# Tuning a nanobody against an endoglycosidase

How does a binder grip a surface crowded with charged and polar groups that water already satisfies? That is the problem posed by a patch of helices and loops on the mannosyl-glycoprotein endo-beta-N-acetylglucosaminidase of Peptacetobacter. All structures and binding effects here are computed estimates, untested by experiment.

Target: MFNKNNISGLSHTTKEELSFAVNKLKPNNALSNLTEYFLKAEKNYDINAVILLSIACLESNYGLSKLAKDKNNLFGIDARDSLQGKPNYGKDFETKEDCIDHAGHRLGMQYLKRDSKADWRYCGGKQDIYSVGKKWCTRTSWADSVLSVATRLEKAIEEYRGLEKVDYEKKYKELKSKLEELVKELEND

Starting nanobody: QVQLVESGGGLVQAGGSLRLSCGASGTDFTIYIMGWYRQASGKQRELVASITAGGRTEYADSVKGRFTISRDNAKNTVYLQMNSLKPEDTAVYYCKAQRWKSGKEYDYWGQGTQVTVSS

Computed backbone of the complex, before any changes:
Amino acid sequence: MFNKNNISGLSHTTKEELSFAVNKLKPNNALSNLTEYFLKAEKNYDINAVILLSIACLESNYGLSKLAKDKNNLFGIDARDSLQGKPNYGKDFETKEDCIDHAGHRLGMQYLKRDSKADWRYCGGKQDIYSVGKKWCTRTSWADSVLSVATRLEKAIEEYRGLEKVDYEKKYKELKSKLEELVKELEND
Amino acid sequence: QVQLVESGGGLVQAGGSLRLSCGASGTDFTIYIMGWYRQASGKQRELVASITAGGRTEYADSVKGRFTISRDNAKNTVYLQMNSLKPEDTAVYYCKAQRWKSGKEYDYWGQGTQVTVSS
């Protein structure tokens, strides 16, 4: 679903799988109804939706942080330490969906873009989570924290897929029984 | 707001080729999904090809294998290479830039360029 050595590309997930996974990790979150927008950013900007969602979970405490509530800011965009406690601490977004699109564009088209190799603000063509973390955040543990969330989301998605398989098997058996009953009824005519 | 200007249309014989260009101005090109649409006389406008900022493409079945969409983000330009043209490809071709914001989809259109394929 994701690769720590290359955080671009498709997660091969659905909004329902991502929503279940976030709800599993944090039942009272503010992100589970936004999972389609992580997939839209993946499609447009080639940033892995599981990774993008993991960053939002980490940076916004599953959408429950003060910045998320006050400014719709799920990623700590422009939340510089020197600005803490000031009105311009963190970028203001009209909606959380706009914040997801902005972060997806910044990561997919700017941080990971090969054309920005000479730009010291970005990763110089490197696509691993650690190289991104060096430019995104001052905390050295950031990349490992993102990967911890991503691994937990992946496990929850695998659980969801297992539940779906059992449900399809039940429905198949129920349909087969109904068809067998219909055949018996036709034979008695 | 993005402004779009198409070019490269014209008259061409069946089996020939044309390359359409669409230049974008007024905003960051890399936030848009770009597309080419066409409208033949008396018909509805239809999707021909689309390309995401990251380079993912989609094509209408009627043009697969003949048309190629591409974009140059550094030049704010999207292209449609049209090969093996047929009279049925005759239409006005429109460039579209698409984004979503606040749960709403925004579409921006160029003025169109005429492509005429003669038999």
């Amino acid at each position: 679903m994701f690769n720590k050595n290359n955080i671009s590309g498709l997660s091969h997930t659905t909004k329902e799988e991502l929503s279940f996974a976030v709800n599993k990790l944090k039942p009272n979150n503010a992100l589970s109804n936004l999972t389609e927008y992580f997939l839209k950013a993946e499609k447009n900007y080639d940033i892995n939706a599981v990774i993008l969602l993991s960053i939002a979970c980490l940076e916004s405490n599953y959408g429950l942080s003060k910045l998320a509530k006050d400014k719709n800011n799920l990623f700590g965009i422009d939340a510089r330490d020197s600005l803490q406690g000031k009105p311009n601490y963190g970028k203001d977004f009209e909606t959380k969906e706009d914040c997801i699109d902005h972060a997806g564009h910044r990561l997919g088209m700017q941080y990971l873009k090969r054309d920005s190799k000479a730009d010291w603000r970005y990763c110089g063509g490197k696509q691993d989570i650690y190289s991104v973390g060096k430019k995104w955040c001052t905390r050295t543990s950031w990349a490992d924290s993102v990967l911890s969330v991503a691994t937990r989301l992946e496990k929850a998605i695998e659980e969801y897929r297992g539940l779906e398989k059992v449900d399809y098997e039940k429905k198949y058996k129920e349909l087969k029984s109904k068809l067998e009953e219909l055949v018996k009824e036709l034979e008695n005519d | 707001q993005v402004q779009l200007v198409e070019s490269g249309g014209g008259l061409v014989q069946a089996g020939g080729s044309l390359r359409l260009s669409c230049g974008a101005s007024g905003t960051d090109f890399t936030i848009y999904i770009m597309g080419w649409y066409r409208q033949a006389s008396g018909k509805q406008r239809e999707l021909v090809a689309s390309i995401t900022a990251g380079g993912r493409t989609e094509y209408a079945d009627s043009v697969k294998g003949r048309f190629t969409i591409s974009r140059d983000n550094a030049k704010n330009t999207v292209y449609l290479q049209m090969n093996s043209l047929k009279p049925e490809d005759t239409a006005v071709y429109y460039c579209k830039a698409q984004r979503w914001k606040s749960g709403k989809e925004y579409d921006y259109w160029g003025q169109g360029t005429q492509v005429t394929v003669s038999s």

Numbering is sequential along each chain, not by an antibody scheme. Every mutation is in the nanobody, and each mutant is compared with the parent sequence, the best design so far.

## I31→W/G54→A

Problem: I31 in CDR1 touches target H105, while G54 in CDR2 hydrogen-bonds to target N44, backbone to backbone. What does enlarging both do?

Solution: The mutant ranks better and becomes the parent sequence. W31 reaches target H102 as well as H105, and A54 keeps the backbone bond while meeting target Y45 and D46. Added packing probably helps, though neither mutation can be credited alone.

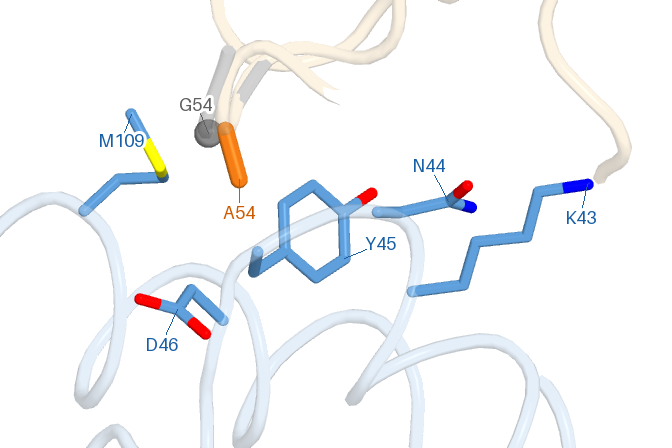
G54→A, with the old residue gray, the new orange, and target K43, N44, Y45, D46 and M109 blue. Throughout, dashed lines are the polar contacts of just the one model drawn; only those that persist from model to model count as bonds in the text.

## A54→P

Problem: Binder A54 bonds to the backbone of target N44. Can proline take its place?

Solution: Predicted binding is weaker. P54 adds contact with target M109, but both it and binder A53 lose their backbone pairing with N44. Proline's rigid ring and missing amide hydrogen are likely causes.

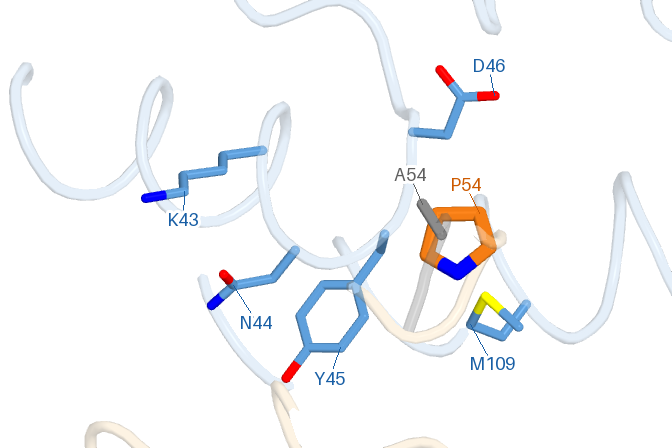
A54→P beside target N44, Y45, D46 and M109.

## W31→F

Problem: Binder W31 lies against target H102 and H105. How does a smaller aromatic ring compare?

Solution: It ranks about level, so tryptophan stays. F31 keeps H105 and loses H102, while its backbone hydrogen-bonds to target N44 and Y45. Gains and losses may cancel.

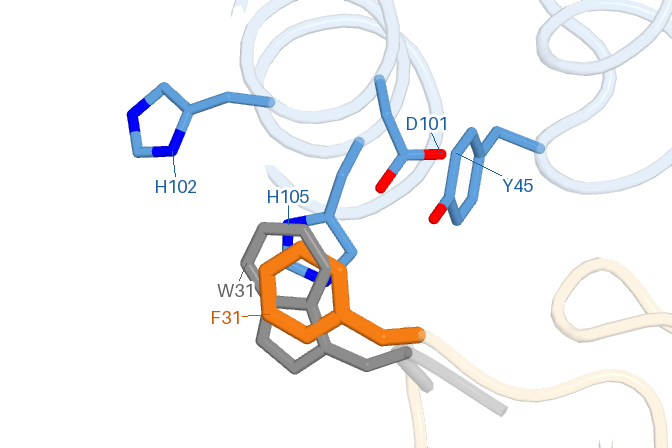
W31→F with target Y45, D101, H102 and H105.

## T52→Q

Problem: T52 in CDR2 touches target K43 and N44 and hydrogen-bonds to the K43 backbone. What about a longer polar side chain?

Solution: Predicted binding is essentially unchanged, and threonine remains. Q52 touches both residues without the hydrogen bond, suggesting that this bond is dispensable.

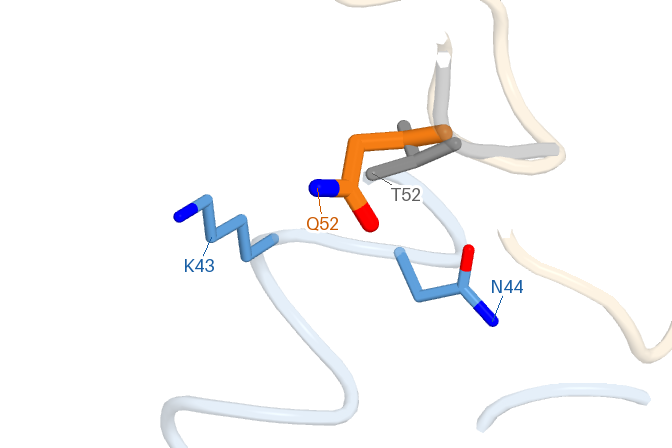
T52→Q next to target K43 and N44.

## I33→R

Problem: I33 in CDR1 rests against target N44. What does a positive charge do here?

Solution: The mutant scores about the same and is not kept. R33 leaves N44 and sits near the like charge of target K43. A new contact between binder W100 and target K40 may offset that cost.

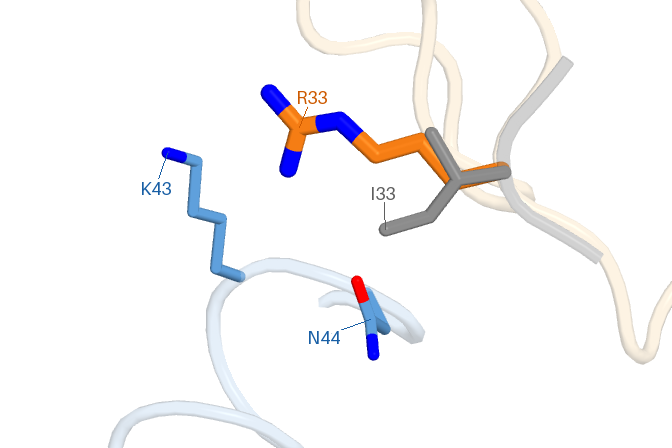
I33→R near target K43 and N44.

## A54→L

Problem: Binder A54 sits against target Y45 and D46. How does a bigger hydrophobic group fare?

Solution: It scores far below the parent sequence, and the nanobody cannot be placed reliably on the target. Branched leucine may crowd the backbone pairing, but there are no dependable contacts to confirm this.

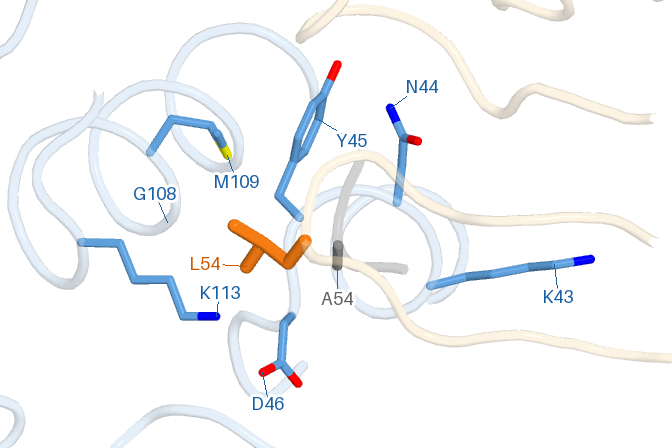
A54→L among target N44, Y45, D46, G108 and M109.

## I33→F/R99→T

Problem: Binder I33 touches target N44, and R99 in CDR3 only grazes target D101. What if the first becomes aromatic and the second short and neutral?

Solution: The pair ranks far worse. No trustworthy binding arrangement emerges, so contacts cannot explain the drop, and either mutation or both could be responsible.

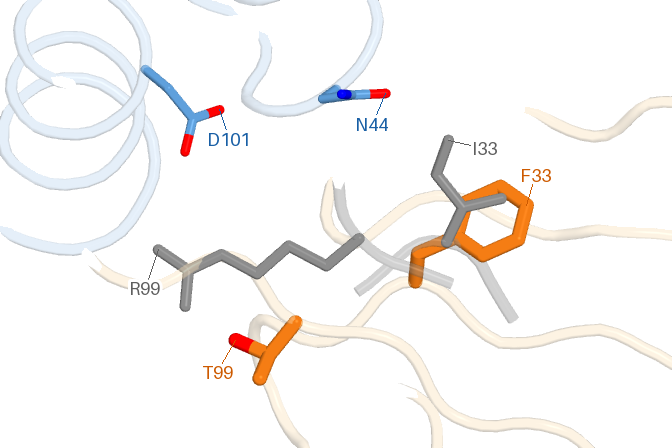
I33→F/R99→T with target N44 and D101.

## T52→H

Problem: Binder T52 lies against target K43 and N44, bonding to the K43 backbone. Does a polar ring change anything?

Solution: The ranking holds steady, and threonine is retained. H52 touches both residues and hydrogen-bonds to N44 instead. As with glutamine, preserving the packing seems to be enough.

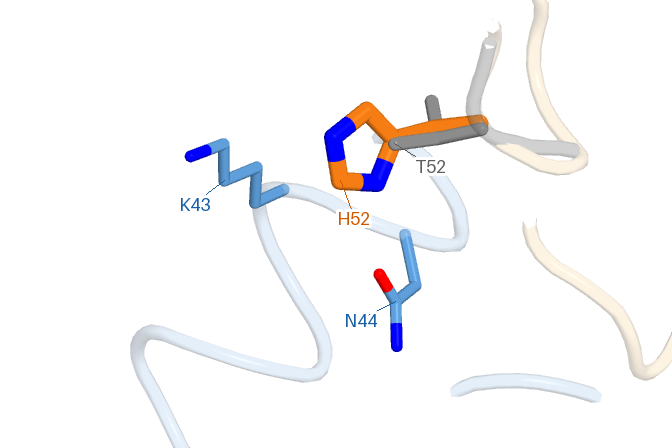
T52→H alongside target K43 and N44.

## A54→R

Problem: Binder A54 touches target Y45 and the acidic D46. How does a long, positive side chain suit this spot?

Solution: The mutant is predicted to bind more weakly. R54 keeps alanine's contacts, reaches target M109 and bonds to the backbone of target G108. However, binder T52, R56 and E58 all lose interactions with target K43, so accommodating arginine may unsettle the rest of CDR2.

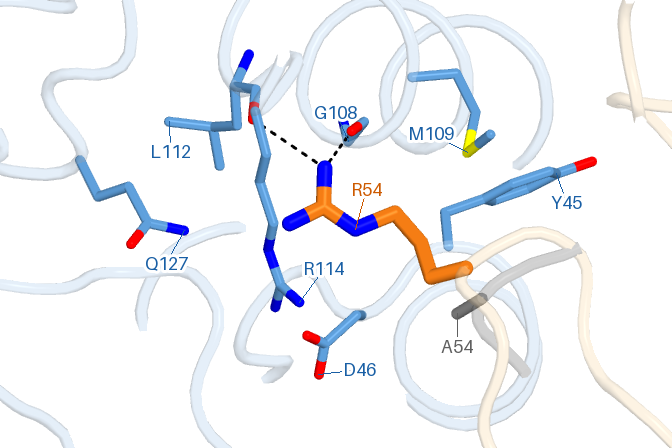
A54→R amid target Y45, D46, G108 and M109.

## S102→K

Problem: S102 in CDR3 hydrogen-bonds to target E94 and D98, and its backbone also bonds to D98. What happens when lysine replaces it?

Solution: Predicted binding is stronger, and K102 joins the parent sequence. It lies against E94 and keeps the backbone bond, while binder W100 and G103 gain hydrogen bonds to D98. Lysine forms no salt bridge, so the benefit may come from a better-seated loop and general attraction to this acidic patch.

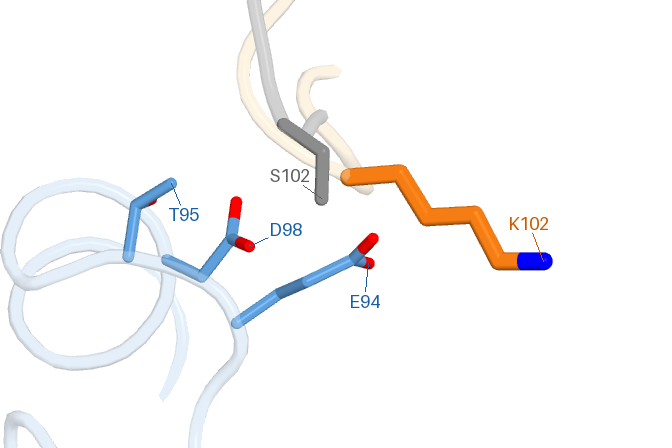
S102→K by target E94, T95 and D98.

## A53→T

Problem: A53 in CDR2 nestles among target N44, Y45 and M109, pairing backbones with N44. What does a branched, polar residue do?

Solution: This mutant ranks far worse. T53 still touches Y45 and M109, but a side-chain bond to the N44 backbone replaces the backbone pairing. The position probably has little tolerance for an added hydroxyl or extra bulk.

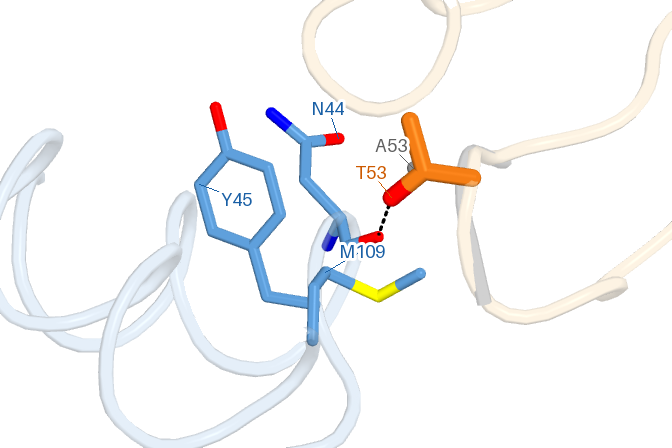
A53→T against target N44, Y45 and M109.

## Y32→D/G103→E

Problem: Y32 in CDR1 just brushes target N44, and the backbone of G103 in CDR3 bonds to target D98. What follows if both turn acidic?

Solution: Predicted binding is far weaker. D32 remains marginal, while E103 meets target T95 and approaches the negative E97. Binder positions 100 and 103 both lose hydrogen bonds to D98. Repulsion is a plausible cause, although the mutations are not tested separately.

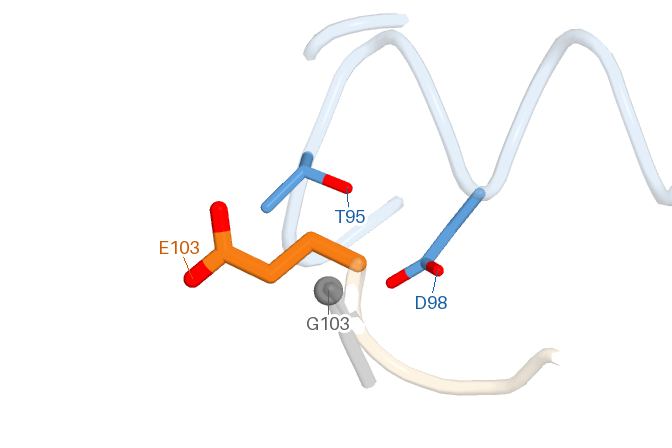
G103→E near target T95 and D98.

## W100→R

Problem: W100 in CDR3 contacts target Y37, E97 and D101 and hydrogen-bonds to D98. What comes of trading aromatic surface for charge?

Solution: The mutant scores above the parent sequence and replaces it. R100 gives up Y37 and D101 but keeps E97 and forms a salt bridge with D98. Binder R56 also gains bonds to the backbone of target E42 and K43. Matching the acidic helix apparently outweighs both the lost packing and a lost salt bridge between binder E105 and target K40.

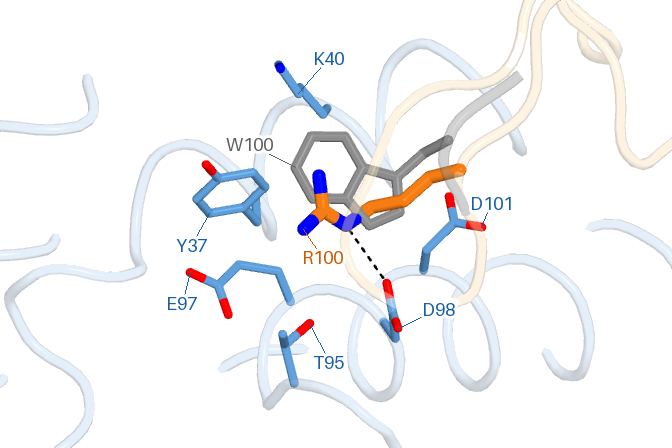
W100→R with target Y37, K40, E97, D98 and D101.

## R56→D

Problem: R56 in CDR2 forms a salt bridge with target D46, touches L10 and K43, and bonds to the E42 and K43 backbones. With both charges nearby, what does reversing its own do?

Solution: The mutant is predicted to bind far more weakly. D56 pairs with K43 but loses the other partners, and CDR3 loses bonds to target D98. Aspartate lacks arginine's reach and hydrogen-bond donors, which likely explains the drop.

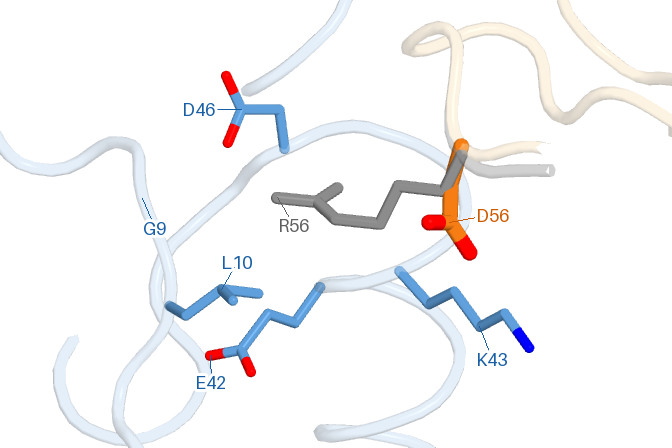
R56→D beside target L10, E42, K43 and D46.

## F29→R/A53→S

Problem: F29 in CDR1 has no lasting target contact, while binder A53 bonds to target N44 and touches Y45 and M109. How do more polar replacements fare?

Solution: They score far below the parent sequence, and the modeled placement is too uncertain to read. Serine may disturb the snug site at 53, or losing F29 may unsettle CDR1, but neither effect is isolated.

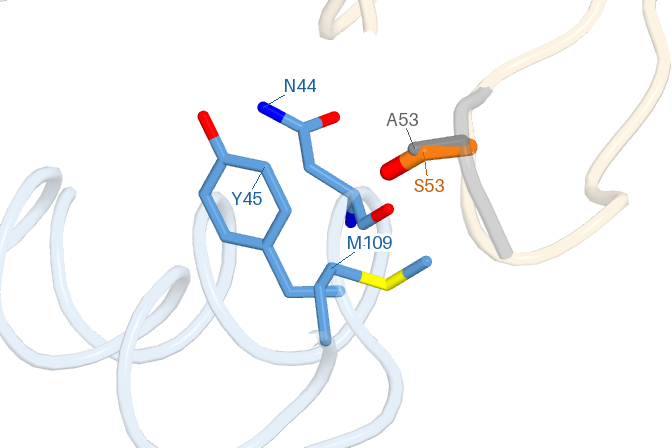
A53→S overlaid on the parent sequence's pose, with target N44, Y45 and M109.

## I31→W/G54→A/W100→R/S102→K

The best design carries these four mutations. It ranks far better than the starting nanobody, and its interface is predicted with confidence.

Final nanobody: QVQLVESGGGLVQAGGSLRLSCGASGTDFTWYIMGWYRQASGKQRELVASITAAGRTEYADSVKGRFTISRDNAKNTVYLQMNSLKPEDTAVYYCKAQRRKKGKEYDYWGQGTQVTVSS

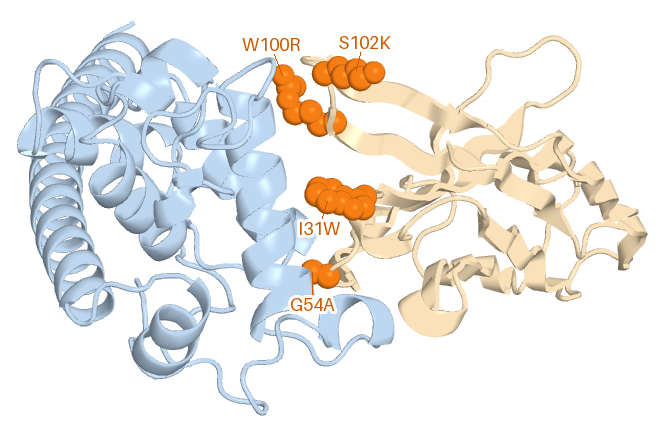
The final complex, with the target pale blue, the binder pale orange and the changed side chains as orange spheres.

## What this target wants

The predictions favor a CDR2 that pairs its backbone with target N44, with alanine preferred at binder positions 53 and 54. Nearby, binder R56 supplies a long, positive side chain for target D46 and the adjacent backbone, while binder E58 pairs with target K43. Position 52 accepts threonine, glutamine or histidine.

In CDR1, either tryptophan or phenylalanine at 31 suits target H105. In CDR3, the predictions favor positive residues at 100 and 102, facing the acidic patch around target D98, along with backbone bonds to D98 from 102 and 103.

They disfavor threonine at 53, proline or large side chains at 54, and aspartate at 56. Acid at 103 also looks risky, though that evidence comes only from a double mutant.